# Interface mutations in a minibinder designed against an XRE-family antidote protein

The target was an XRE-family plasmid maintenance system antidote protein from the Chlorobium/Pelodictyon group, possibly a single domain of it.

Target sequence: MKSAYKTREDIAVARELVSCPGVTLAEHLEFTGITLAELADRMGRPEQSINDIIQGSAQLTPETALQLERVVGIPADFWMNLDRNYRLRIAEINEAEERLAEAERANSCSNKVLLQ

Starting minibinder, 93 residues: SYLLESPDGQMLILRKIKVKNKDGEEEIYIKVINIKGEDLNEPSEAVLKAEKVEEYASEIPPEFVEVIKELVDELVKNEEPPTKRINLDLAAQ

Predicted complex (target, then binder):
């Protein structure tokens, strides 16, 4: 069972702590000294395509994960699972935010009746 | 961020994340990512407050616990920690 997000601050913190696979990719490139341009060239992809992954605006595809495996040596399954976990966590946070907003509307209505 | 390598080939990333609460106070979290190890089909990502590394200890190999506590202390003290690789043998000594 996933941790329950109880407050607006819990949700704000959770959003700050979630990171797309691109953050891990960028860190690995720094650890190994591979530049973005070098990675793009080795993968046969435009730099913008890689940058979109790093920024979290593009979903990581199986083809991309296989290319990453060949170039950086980390298995494609790792990348795909990391992306899946990221997207699930974002969806969980969004759902929790909607439930909290719904509860706040219901509580506000209830407080109005009680205070009147 | 730090890349921690063990002699048996496990690799962990330690990433410092600063989060401001609504009072403007900074809280420091450490994200631990297992990027190479025995179970690569289920990447391990854990987030913990820097002062609570002991509560995470059950999710990391026991031989890493003390080294990670030291590295977390270093990450917390350094406002802009360098990106570096750390071999566990050197860190343990």

The site on the target was mostly helical. It included the acidic Glu27 and Glu30 beside Phe31, a stretch containing Glu16, Leu17 and Ser19, and a hydrophobic patch of Ile74, Pro75, Phe78 and Leu82 with polar neighbours. The binder met it with strands and loops.

All structures and binding outcomes described here were computational estimates, and none was measured. Each candidate carried script-chosen mutations and was compared with the template, the best design up to that point, which changed only where stated. Mutated residues belong to the binder, and their contact partners to the target.

## 1. K31V and I33Y

Binder Lys31 hydrogen-bonded to target Ser19 and the Leu17 backbone, while Ile33 only grazed Thr24 and Phe78. With K31V and I33Y, the candidate ranked worse. Val31 rested against Leu17 and Tyr33 took over the backbone bond, but the binder shifted and its Leu3 and Ile13 left target Phe31. The lysine's bonds may have helped align the binder.

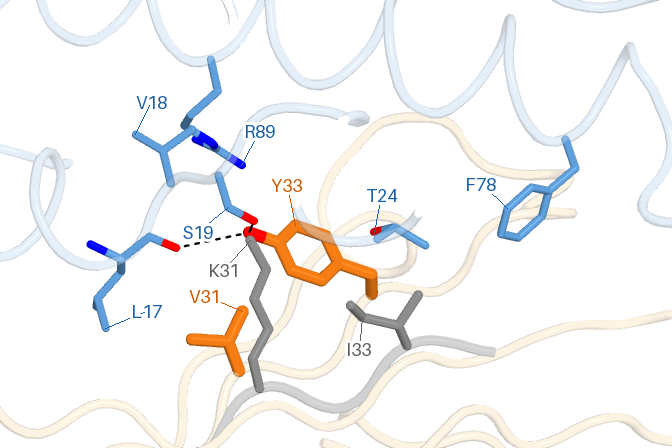
K31V and I33Y, with old side chains in gray, new ones in orange and target residues, including Leu17, Ser19 and Phe78, in blue. Here and below, any dashes link polar atoms that lie close in one sampled model; the text follows the consensus of the predictions, so the two can differ.

## 2. I33T and R85S

I33T altered the isoleucine near target Thr24 and Phe78, and R85S removed an arginine lying against Phe31. The pair was predicted to be very harmful. No reliable binding pose emerged, so contacts could not show why.

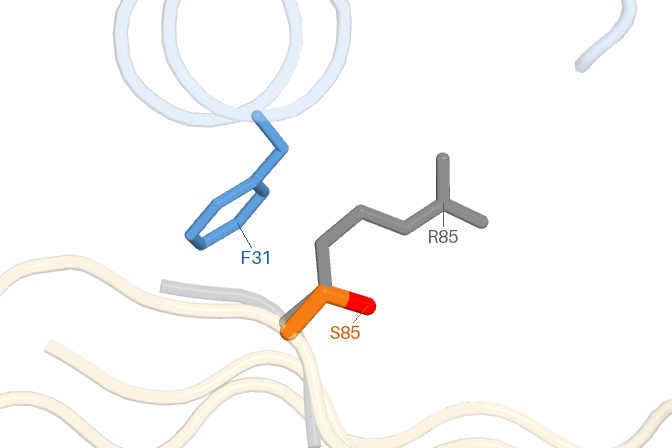
R85S near target Phe31, overlaid on the template's pose.

## 3. S1M and Y2M

S1M replaced a serine that hydrogen-bonded to target Glu27 and touched Phe31; Y2M replaced a tyrosine that skimmed Phe31. This candidate ranked worse. Met1 contacted Glu27, Glu30 and Phe31 without the hydrogen bond, and Met2 remained peripheral. Added packing apparently did not make up for the serine hydroxyl.

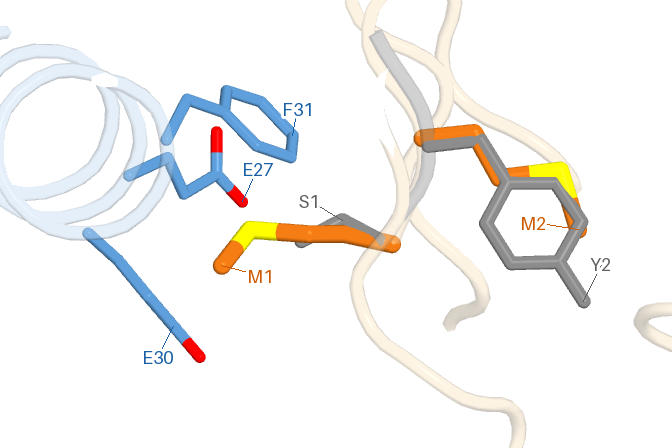
S1M and Y2M beside target Glu27, Glu30 and Phe31.

## 4. S1I and I35V

S1I removed the hydroxyl bonded to target Glu27, while I35V shortened a side chain resting on Phe78. The result ranked far worse and could not be placed reliably on the target. Loss of the serine's bond may have contributed, although neither mutation was tested alone.

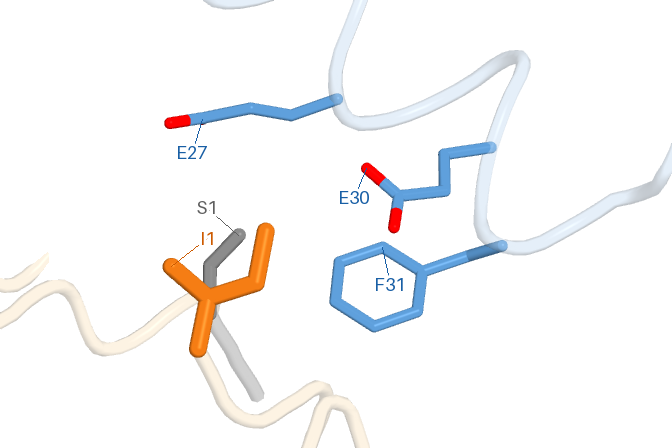
S1I with target Glu27, Glu30 and Phe31.

## 5. R15M and I35F

Binder Arg15 formed a salt bridge with target Glu27, hydrogen-bonded to Ser19 and Thr24, and touched Val23; Ile35 lay against Phe78. R15M with I35F was predicted to be harmful. Met15 kept only Val23, whereas Phe35 reached Thr24, Ile74 and Phe78. The ring's broader contact probably could not offset the lost polar network.

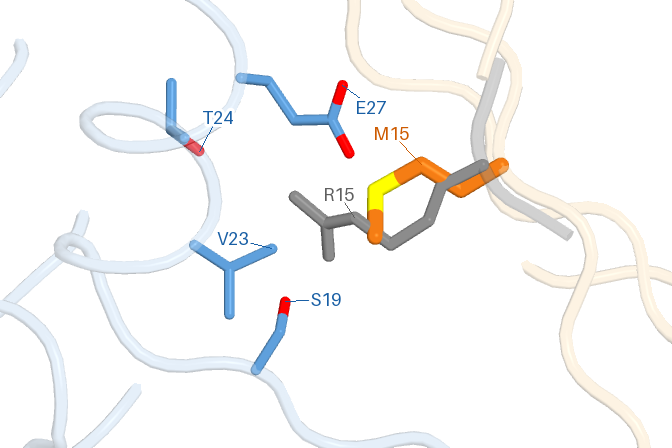
R15M among target Ser19, Val23, Thr24 and Glu27.

## 6. R15Y and P43E

R15Y replaced the same arginine, and P43E changed a loop proline nestled against target Phe78, Asn81 and Leu82. The candidate ranked worse. Tyr15 touched only Val23, and Glu43 found no lasting partner. Either loss could have mattered: tyrosine cannot form a salt bridge, and glutamate is poorly suited to a largely hydrophobic patch.

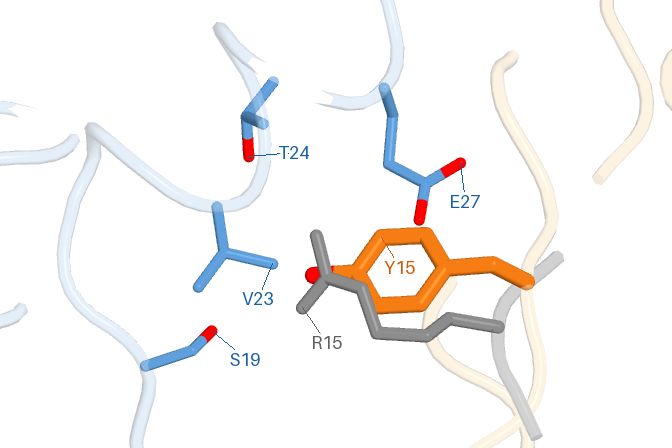
R15Y among target Ser19, Val23, Thr24 and Glu27.

## 7. V19L and I35K

V19L enlarged a valine touching target Val13 and Glu16, and I35K replaced the isoleucine on Phe78. This candidate ranked better and became the template. Leu19 contacted Glu16 and Leu17, while Lys35 lay along Pro75 and Phe78, presumably using its hydrocarbon stem. Binder Met11, Asn41 and Glu45 gained contacts with target Phe78, Asp77 and Asn85, respectively. Closer seating around Phe78 may explain the gain, which could not be assigned to one mutation.

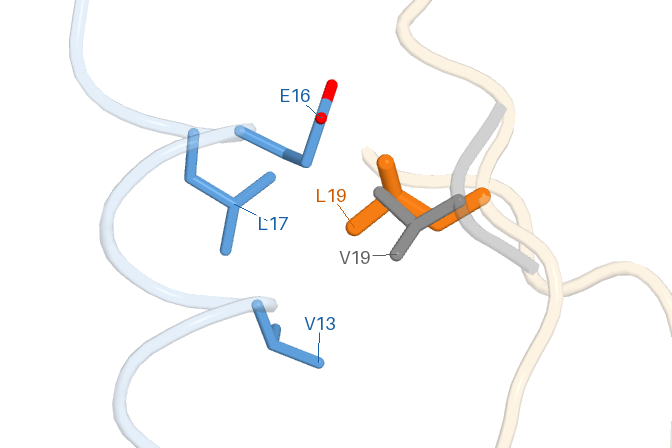
V19L beside target Val13, Glu16 and Leu17.

## 8. K35P and E42N

K35P exchanged the lysine on target Pro75 and Phe78, and E42N neutralized a glutamate that bonded to Asn81 and paired with Arg84. Together they were predicted to be harmful. Pro35 touched Ile74 and Phe78, Asn42 had no stable partner, and binder Asn41 lost its backbone bond to Asn81. The missing salt bridge and proline's poor fit in a strand were both plausible causes.

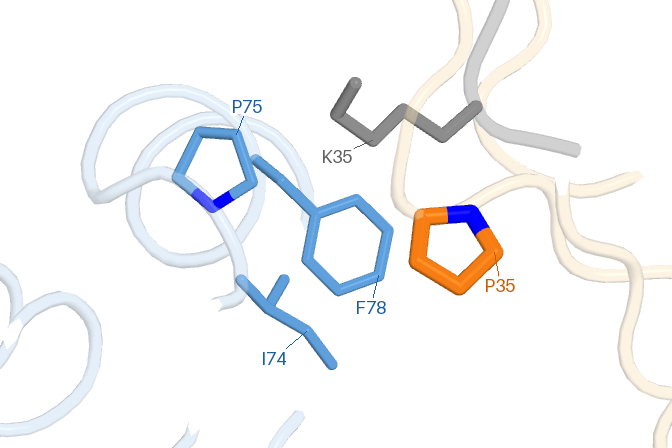
K35P with target Ile74, Pro75 and Phe78.

## 9. K31E and R85L

K31E reversed the charge of the lysine bonded to target Leu17 and Ser19, and R85L replaced an arginine now only brushing Phe31 and Thr32. The candidate ranked far worse, with no dependable pose. A charged glutamate side chain cannot donate hydrogen bonds as lysine does, which may account for part of the drop.

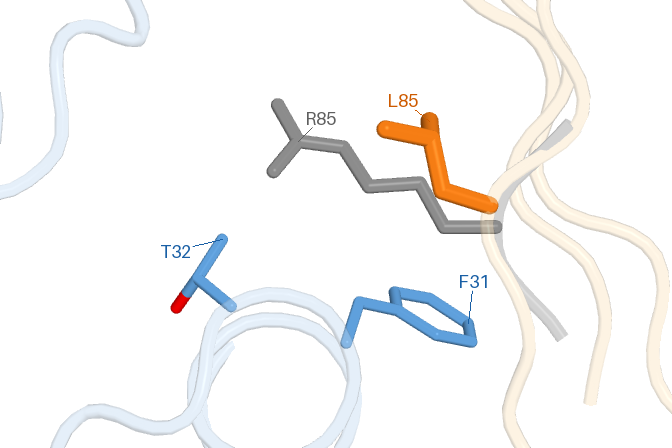
R85L near target Phe31 and Thr32, overlaid on the template's pose.

## 10. Y29I and L40Q

Binder Tyr29 leaned on target Leu17, while Leu40 had no persistent contact. Y29I with L40Q was predicted to be helpful, and both entered the template. Ile29 still touched Leu17 and Gln40 remained free, so the contacts did not explain the gain. Isoleucine's preference for strands or a more polar loop might have helped.

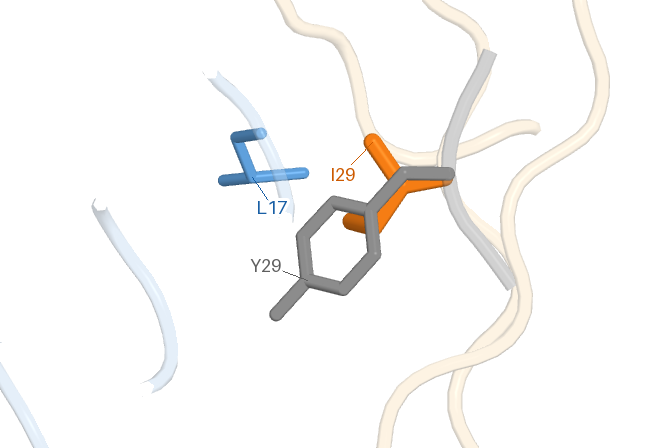
Y29I beside target Leu17.

## 11. K35L and E42S

K35L replaced the lysine on target Pro75 and Phe78, and E42S removed the charge paired with Arg84. This combination ranked worse. Leu35 met Ile74 and Phe78, binder Met11 lost both of those contacts, and Ser42 engaged nothing consistently. Leucine may simply have displaced the methionine, leaving the lost salt bridge uncompensated.

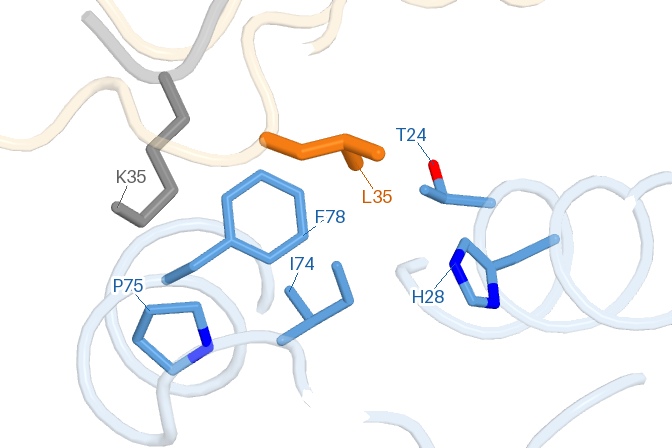
K35L with target residues including Ile74, Pro75 and Phe78.

## 12. S1V and E42Y

S1V and E42Y replaced the polar partners of target Glu27 and Arg84, respectively. They were predicted to be harmful. Val1 touched Glu27 and Phe31 without a hydrogen bond, Tyr42 made no lasting contact, and binder Lys31 lost its bond to Ser19. The combined loss of polar interactions was the likely cost.

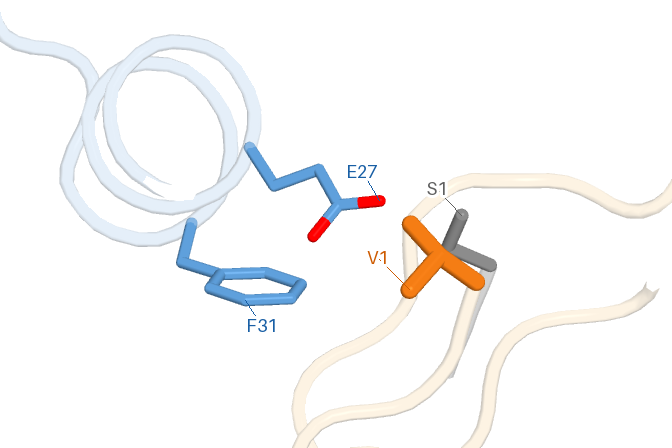
S1V beside target Glu27 and Phe31.

## 13. E45F and R85F

Binder Glu45 hydrogen-bonded to target Asn85, and binder Arg85 lay at the edge of Phe31 and Thr32. With E45F and R85F, the design ranked far worse. No credible pose was obtained, leaving the cause uncertain, although a phenyl ring could not have kept the glutamate's bond.

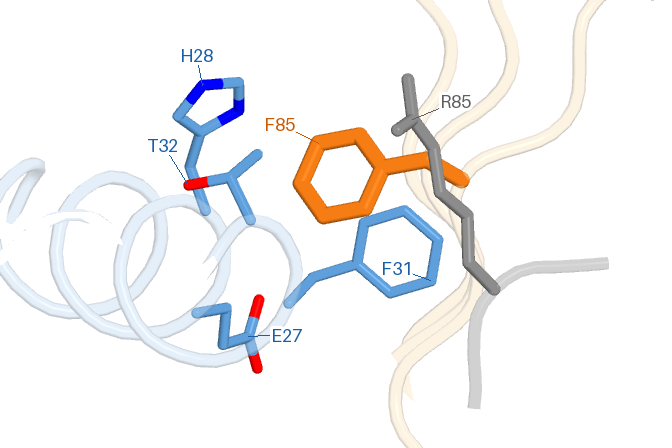
R85F with target Glu27, His28, Phe31 and Thr32.

## 14. P43F and V47E

P43F replaced the proline on target Phe78, Asn81 and Leu82, and V47E put a charge where valine touched Leu17. The pair was predicted to be strongly harmful. Phe43 retained only Asn81, and binder Asn41 lost Pro75, Asp77 and Phe78. Glu47 kept Leu17 and gained a salt bridge to Arg89, apparently too little to offset the loop's lost packing.

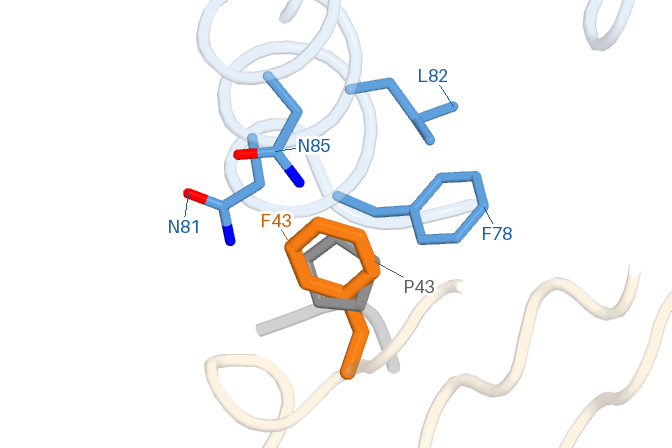
P43F among target Phe78, Asn81, Leu82 and Asn85.

## 15. S1G and R85F

S1G deleted the side chain bonded to target Glu27, and R85F changed the arginine bordering Phe31 and Thr32. The candidate ranked far worse. Both new residues scarcely reached Phe31. Losing the serine's bond and packing probably contributed, though the arginine may have mattered more than its sparse contacts suggested.

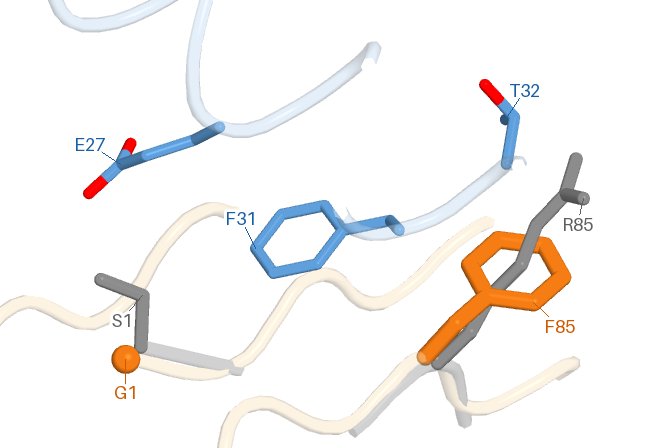
S1G and R85F near target Glu27, Phe31 and Thr32.

## 16. K35P and R85K

K35P replaced the lysine on target Pro75 and Phe78, while R85K preserved the positive charge near Phe31 and Thr32. The predicted effect was very harmful. Pro35 contacted only Phe78, Lys85 grazed Phe31, and binder Met11 and Asn41 lost contacts around Ile74, Pro75 and Asp77. Proline may have distorted the strand facing this patch.

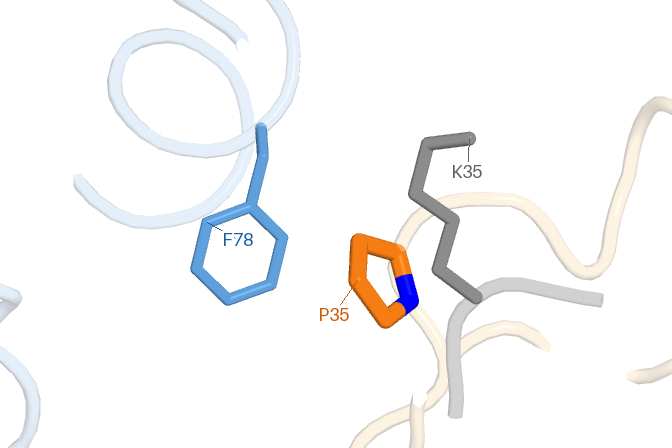
K35P beside target Phe78, with the template overlaid on the candidate's pose.

## 17. L19Q and T83H

Binder Leu19 rested on target Glu16 and Leu17, while Thr83 hydrogen-bonded to Glu30 and touched Phe31. The candidate carrying L19Q and T83H ranked better and became the template. Gln19 hydrogen-bonded to Glu16 and still touched Leu17, although binder Ile29 no longer did. His83 lay against Glu30 and Phe31 without threonine's bond. The new amide bond or the histidine ring's packing could have supplied the gain.

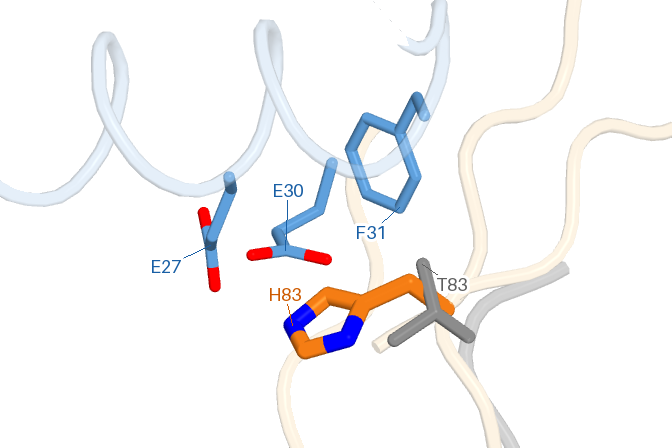
T83H with target Glu27, Glu30 and Phe31.

## 18. S1Y and R15Y

S1Y replaced the serine bonded to target Glu27, and R15Y the arginine linking Glu27 and Ser19. This candidate ranked far worse and had no trustworthy pose. Two bulky, neutral rings were probably poor substitutes for the small hydroxyl and positive charge around Glu27.

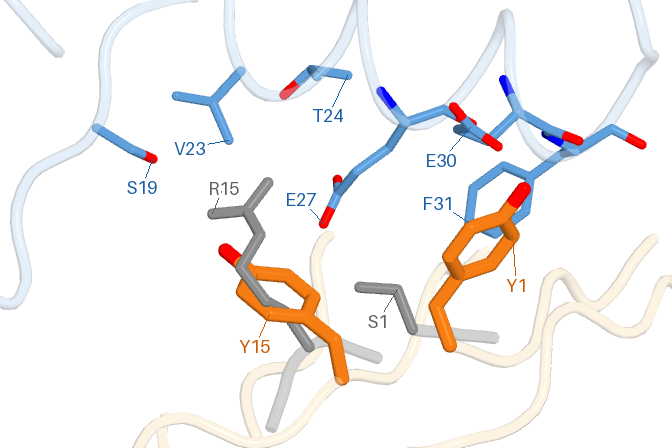
S1Y and R15Y near target Ser19, Glu27 and Phe31, overlaid on the template's pose.

## 19. I33Y and P43L

Binder Ile33 now rested on target Phe78, and Pro43 on Phe78, Asn81 and Leu82. I33Y with P43L was predicted to be very harmful. The binder could not be positioned with confidence, so crowding around Phe78 remained only a possible explanation.

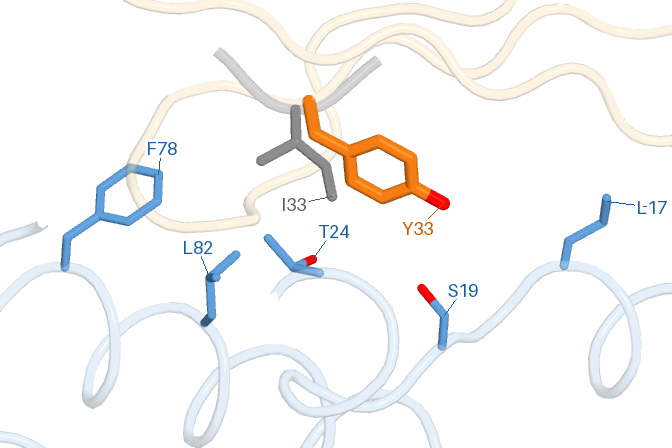
I33Y near target Leu17, Thr24 and Phe78, overlaid on the template's pose.

## Final design and interface preferences

Candidate 17 was the best overall, combining L19Q and T83H with the earlier Y29I, I35K and L40Q; position 19 had passed from valine through leucine to glutamine. It ranked far better than the starting design, and its interface was predicted with confidence.

Final sequence: SYLLESPDGQMLILRKIKQKNKDGEEEIIIKVINKKGEDQNEPSEAVLKAEKVEEYASEIPPEFVEVIKELVDELVKNEEPPHKRINLDLAAQ

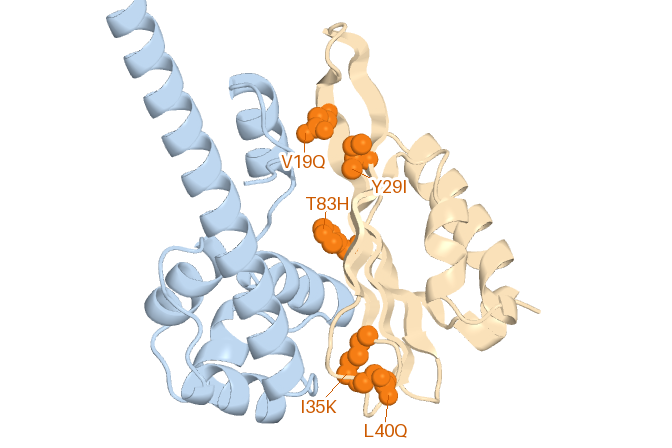
The final complex, with the target in pale blue, the binder in pale orange and side chains differing from the start as orange spheres.

Because mutations came in pairs, preferences at single positions are inferences. Around target Glu27, the predictions favored a small hydroxyl at binder position 1 and arginine at 15, with binder Leu3, Ile13 and His83 covering target Phe31. Along target Glu16 to Ser19, they favored the hydrogen-bond donors Gln19 and Lys31, with binder Ile17 and Val47 against Leu17. Target Phe78 was best matched by binder Met11, Ile33, the long stem of Lys35, Asn41 and the compact Pro43. Nearby, binder glutamates 42 and 45 engaged target Arg84 and Asn85.

The predictions disfavored trading the polar side chains at binder positions 1, 15, 31, 42 and 45 for hydrophobic or aromatic ones, placing proline at 35, and enlarging 33 or 43. Every candidate that replaced binder Arg85 also ranked far worse, for reasons the contacts did not reveal. Overall, they favored close packing on the target's Phe31 and Phe78 with the surrounding polar interactions largely preserved.